# A minibinder on the helical face of ribonuclease VapC

The binder covered a largely hydrophobic surface formed by several helices and a loop of ribonuclease VapC from the Microgenomates group. All structures and outcomes here came from computational prediction, and none was tested experimentally.

Target sequence: MKRYQFDSDVIIWHLRGNGQIRNYLETLPEIFISIITIGEVYQGVRNKIELQVAKRFVSKSIAYPVNSAISFQAINLIEKYTLSNGLLTMDAVIAATALETNRILVTGNIKHFKVIRGLKVVDWRDLIN

Starting binder sequence: PYDPFPREEREFLREFARLNAEGRLTRRRELAAQVFLDVAGHLAPPAGFGRIDPRSFVDEESVEAFIDRLREALS

Predicted structure:
Amino acid sequence: MKRYQFDSDVIIWHLRGNGQIRNYLETLPEIFISIITIGEVYQGVRNKIELQVAKRFVSKSIAYPVNSAISFQAINLIEKYTLSNGLLTMDAVIAATALETNRILVTGNIKHFKVIRGLKVVDWRDLIN
Amino acid sequence: PYDPFPREEREFLREFARLNAEGRLTRRRELAAQVFLDVAGHLAPPAGFGRIDPRSFVDEESVEAFIDRLREALS
């Protein structure tokens, strides 16, 4: 069984009632995210109703911490990709988490992550077909 | 809900503080701690965690004070 990590944009689409994403996510036994994805989701909500739905969704998710292995990997990624591709620290942490946990990163921002060697990335639209 | 301060994050910072106090801190550990502080600053921008110098972690008290501040900011 493939093991996924979900980026914040996927969760935001879910909160806003995208039926295809919602139906797909409801089939999964677990939703794995980086702990920083929680912050990105909360910063992306537009009102208190969305925030409450987001908090409920997050409470059922597995939020993976930023530990020393992820920190060191994020540094390596920043060294490799910040000058060439503008890789930002939080994207490096997200990518490092997926690499260290051997998970496929699910995102709508494929172009941000596809340049990272060794990282498996899939567009959420490809999972729901 | 999720635990925003799992044992691994706390243990990372405690070990960092011990090495810092012993004068055994490496450049790579300093950079890794900075990533963690940047993450905390991303999660709670008004609290200013991204501006904290990781060398301020010198003992368990300084680590626990940071963890308490982060927990409060995220609550």

The 75-residue binder laid its helix 2 across the target from Phe72 and Ile75 to Ile36 and Met90, while helix 1 reached the target's Ile38, Pro65 and Ser68. Each design added edits to the template, the best binder so far, and was compared with it.

## Helix 2 and its neighbors

The first design combined H42F and P46G, and predicted binding was much stronger. In helix 2, His42 had rested against the target's Ile36, Glu40 and Met90, with a backbone hydrogen bond to Gln43. Phe42 lacked that bond but spread onto the target's Gly39 and Gln43, as might suit a larger, less polar ring. Loop position 46 made no lasting contact as either residue, though its effect was not tested separately. Both edits entered the template.

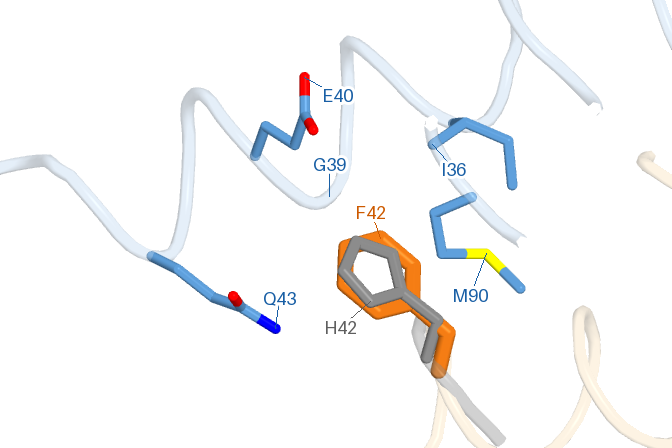
H42F beside the target's Ile36, Gly39, Glu40, Gln43 and Met90, with the old side chain gray, the new one orange and target residues blue. Dashes in these pictures mark polar contacts in a single prediction; some don't hold up in repeat predictions, and the text doesn't count them.

With V35F, computed binding went down sharply. The binder's Val35, in helix 2, had sat against the target's Ser71 and Ile75, but the phenylalanine version could not be placed reliably. The ring probably needed more room than this site offered, and valine stayed.

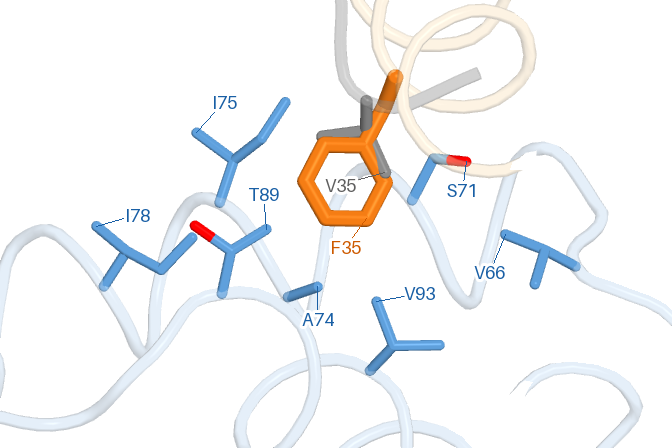
V35F among the target's Val66, Ser71, Ala74, Ile75, Ile78, Thr89 and Val93.

F5Y together with L31V gave weaker predicted binding. Binder residue 5, in helix 1, still only grazed the target's Val66, and residue 31, in helix 2, still met Ile75. The binder's Leu43 even gained contact with the target's Ile35. These contacts did not explain the decline, and neither edit was kept.

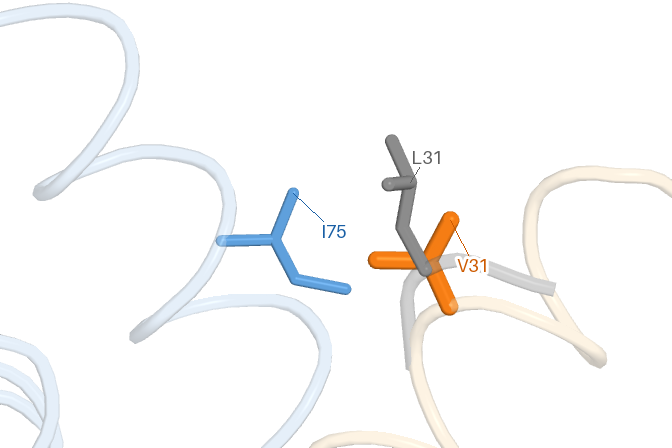
L31V next to the target's Ile75.

The pair R28M and L31N was expected to reduce affinity greatly. Arg28, in helix 2, had formed a hydrogen bond with the target's Asn76 and a salt bridge with Glu79, while Leu31 covered Ile75. The edited binder had no dependable placement. Losing the charge, setting a polar amide against isoleucine, or both could have been responsible, and the template stood.

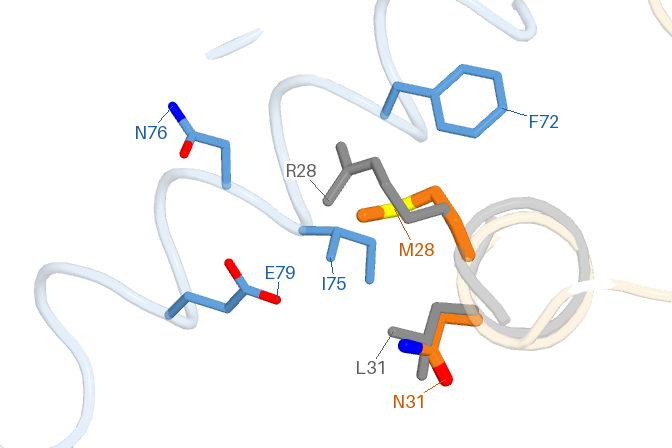
R28M and L31N with the target's Phe72, Ile75, Asn76 and Glu79.

## Helix 1 and the patch around the target's Phe72

E9F made predicted binding stronger. Glu9, in helix 1, had touched the target's Asn67, whereas Phe9 had no persistent partner on the target. Direct contacts therefore did not account for the gain, although an effect on the binder's own packing was possible. E9F joined the template.

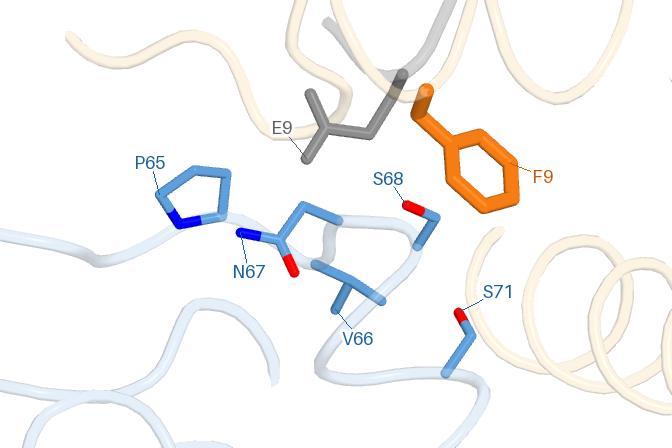
E9F with the target's Pro65, Val66, Asn67, Ser68 and Ser71.

Computed binding fell steeply when Y2F was combined with A32V. Binder residue 2, in helix 1, remained against the target's Ile35 and Ile38, and residue 32, in helix 2, remained against Phe72. However, the binder's Phe12 lost the target's Ser68 and Phe72. The branched valine may have nudged the binder aside, but the missing tyrosine hydroxyl could also have mattered. Both edits were dropped.

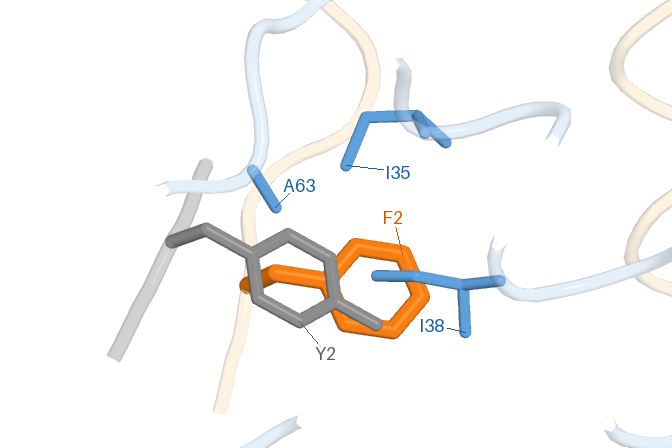
Y2F beside the target's Ile35, Ile38 and Ala63.

A32W alone also left predicted binding far weaker. Ala32 had met the target's Phe72 with just a methyl group, and with tryptophan no convincing complex emerged. The helix apparently ran too close to the target to admit an indole ring, so the template kept alanine.

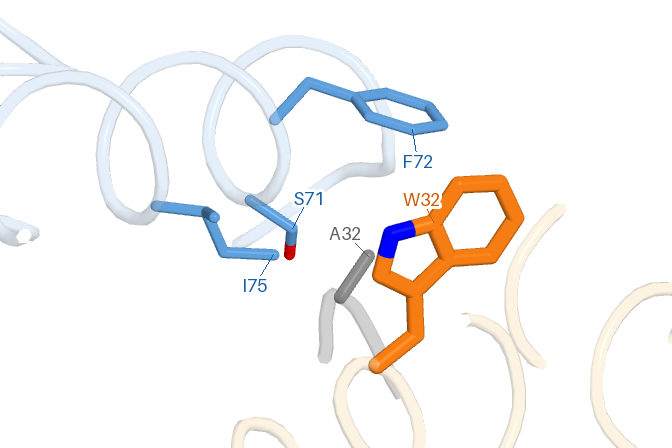
A32W with the target's Ser71, Phe72 and Ile75.

The design carrying R28L and R29V was expected to reduce affinity substantially. Leu28 preserved arginine's contact with the target's Phe72 but could not bond to Asn76 or Glu79. Next along helix 2, Val29 gave up Arg29's faint touch on Phe72. The binder's Ala32 gained a backbone hydrogen bond to the target's Ser71, but Pro4 lost its backbone bond to Val66 and Phe12 left Phe72. The binder seemed to have shifted, and neither edit was retained.

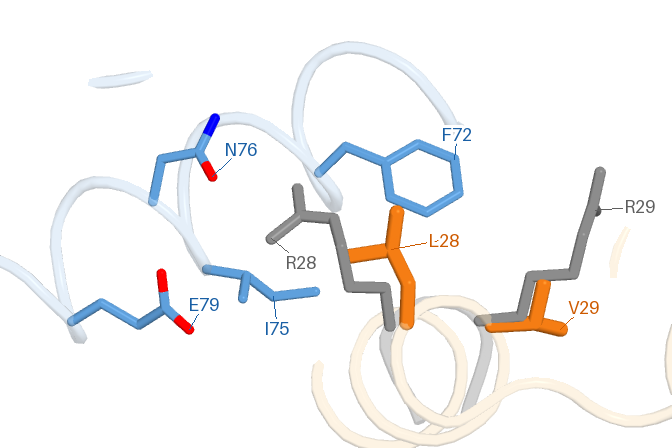
R28L and R29V near the target's Phe72, Ile75, Asn76 and Glu79.

For R29L with V39H, computed binding went down a long way. Arg29 had only brushed the target's Phe72, but the binder's Val39, further along helix 2, had nestled among Ile36, Val66 and Met90. The new complex was too uncertain to interpret. A polar imidazole in that hydrophobic hollow was the likelier problem, though neither edit was tested alone. The template was unchanged.

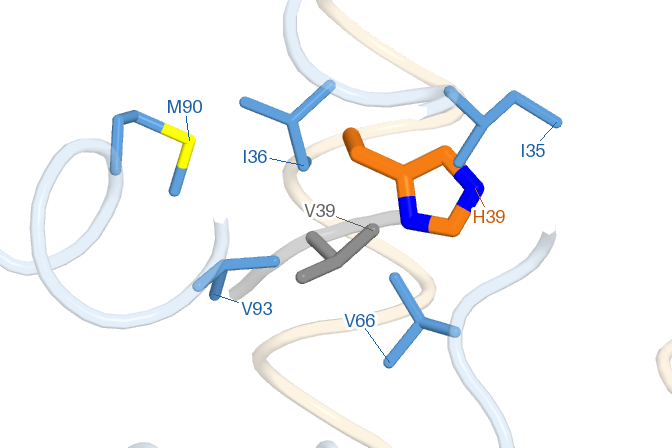
V39H among the target's Ile35, Ile36, Val66, Met90 and Val93.

Predicted binding was weaker with A32G. Glycine formed a backbone hydrogen bond to the target's Ser71 but lost alanine's contact with Phe72, and it generally favors helices less. Alanine was retained, apparently being large enough to reach the ring without crowding it.

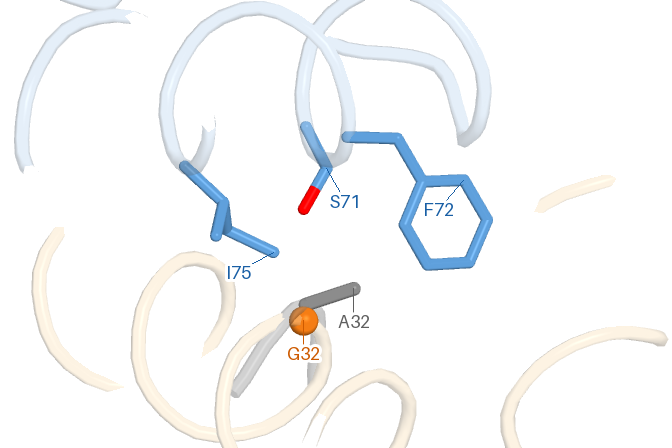
A32G with the target's Ser71, Phe72 and Ile75.

R28Q lowered computed binding. Gln28 still lay against the target's Phe72, but arginine's bonds to Asn76 and Glu79 disappeared. New contacts from the binder's Arg29 to Phe72 and from Ala32 to Ser71 did not compensate. Polarity without arginine's reach and charge seemed insufficient, and the edit was discarded.

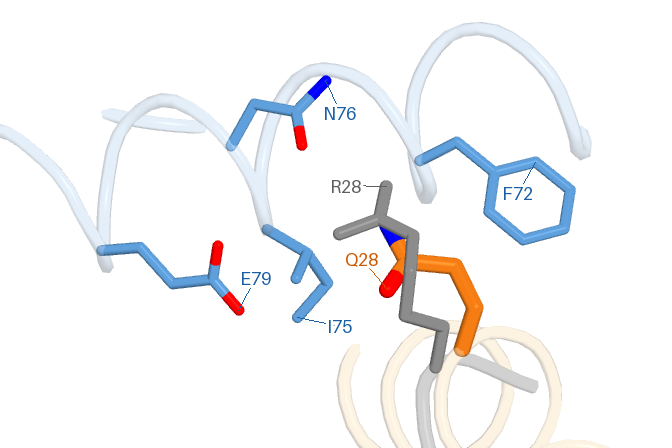
R28Q beside the target's Phe72, Ile75, Asn76 and Glu79.

## The two ends of the interface

Combining A32E with F42V made predicted binding much weaker. Ala32 had touched the target's Phe72, while Phe42 had covered Ile36, Gly39, Glu40, Gln43 and Met90. No trustworthy arrangement was found after the edits. Glutamate put charge and bulk into a tight site, and valine removed a broad ring, so either could have contributed. Neither was carried forward.

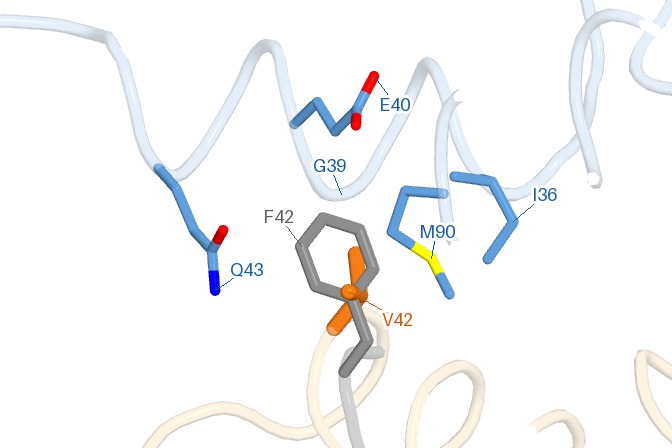
F42V with the target's Ile36, Gly39, Glu40, Gln43 and Met90.

P4V with D38E left computed binding essentially unchanged. Pro4, in helix 1, had contacted the target's Ile35 and shared a backbone hydrogen bond with Val66, whereas Val4 merely skimmed those residues and Pro65. In helix 2, Asp38 had lightly touched the target's Thr89 and Met90, and the longer Glu38 lay against Thr89 and hydrogen-bonded to it. A loss and a gain may have canceled, and the template stayed as it was.

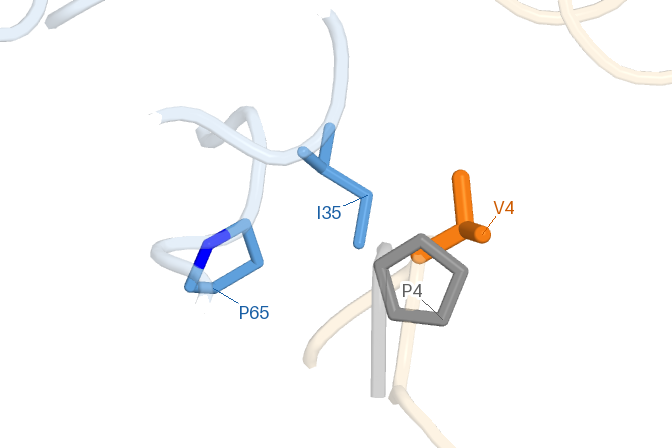
P4V near the target's Ile35 and Pro65.

L43K was expected to reduce affinity considerably. The binder's Leu43, in helix 2, had made only glancing contact with the target's Ile35 and Gly39, yet the lysine version had no well-defined position on the target. A charge may have been costly beside this nonpolar surface, or leucine may have supported the binder's fold. Leucine remained.

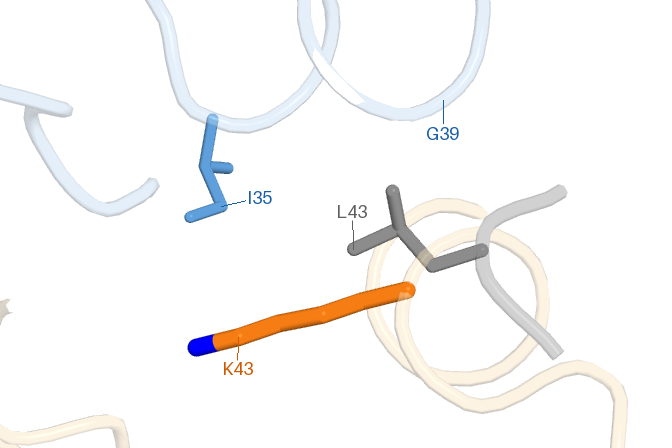
L43K beside the target's Ile35 and Gly39.

With R28E, computed binding went down. Glu28 held on to the target's Phe72 but lost arginine's bonds to Asn76 and Glu79. Since neutral glutamine had also fallen short, the missing bonds offered a more general explanation than repulsion from Glu79. The template kept arginine.

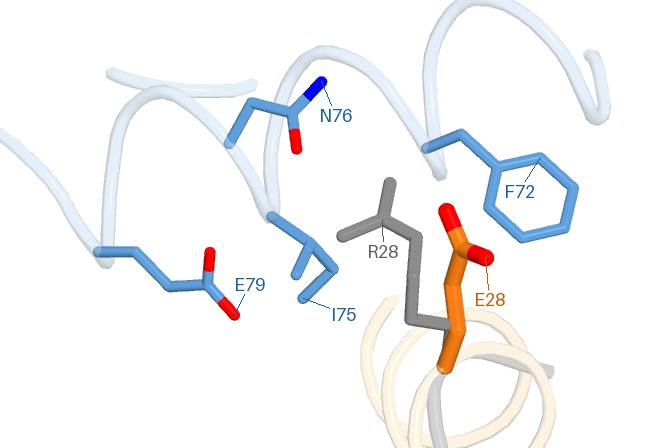
R28E with the target's Phe72, Ile75, Asn76 and Glu79.

P6I made predicted binding much stronger. Pro6, in helix 1, had leaned on the target's Pro65 and Asn67, while Ile6 made no sustained target contact. Instead, the binder's Phe5 settled onto the target's Ile35 and Val66. The binder's Pro4 moved to Pro65, giving up Ile35 and its backbone bond to Val66, and Phe12 left Phe72. Removing a rigid proline may have let helix 1 reseat itself, and the edit was kept.

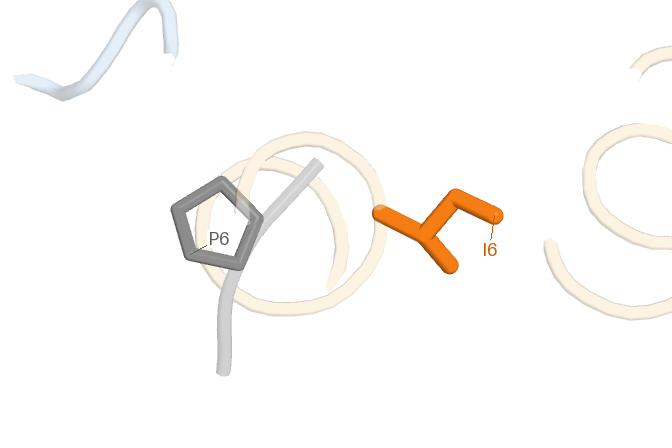
P6I, with the old binder laid onto the new pose and no target residue close enough to be drawn.

## The whole interface

The best design carried P6I, E9F, H42F and P46G. Its interface was modelled with confidence, and its predicted binding was far stronger than the starting binder's.

Final binder sequence: PYDPFIREFREFLREFARLNAEGRLTRRRELAAQVFLDVAGFLAPGAGFGRIDPRSFVDEESVEAFIDRLREALS

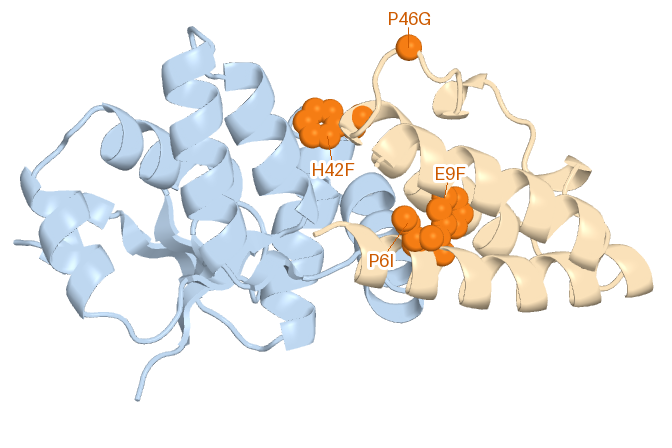
The whole final complex, with the target pale blue, the binder pale orange and side chains that differ from the start as orange spheres.

The predictions favored a mostly hydrophobic helix 2 with closely matched side-chain sizes. That meant alanine at 32 against the target's Phe72, leucine at 31 against Ile75, and compact valines at 35, by Ser71 and Ile75, and at 39, among Ile36, Val66, Met90 and Val93. The binder's Phe36, never edited, covered the target from Val66 to Ser68 and at Ser71. A broad ring at 42 and leucine at 43 served the end near the target's Ile35 and Gln43. At the other end, arginine was preferred at 28, where it finally lay against the target's Phe72 and hydrogen-bonded to Asn76. The evidence for binder positions 31, 39 and 42 came only from paired edits.

In helix 1, Tyr2, Phe5 and Phe12 supplied aromatic contacts to the target's Ile35, Ile38, Val66 and Ser68, while isoleucine at 6 and phenylalanine at 9 appeared to help indirectly. The predictions argued against large rings at binder positions 32 and 35, glycine at 32, lysine at 43 and replacing Arg28, and more tentatively against polar side chains at 31 and 39.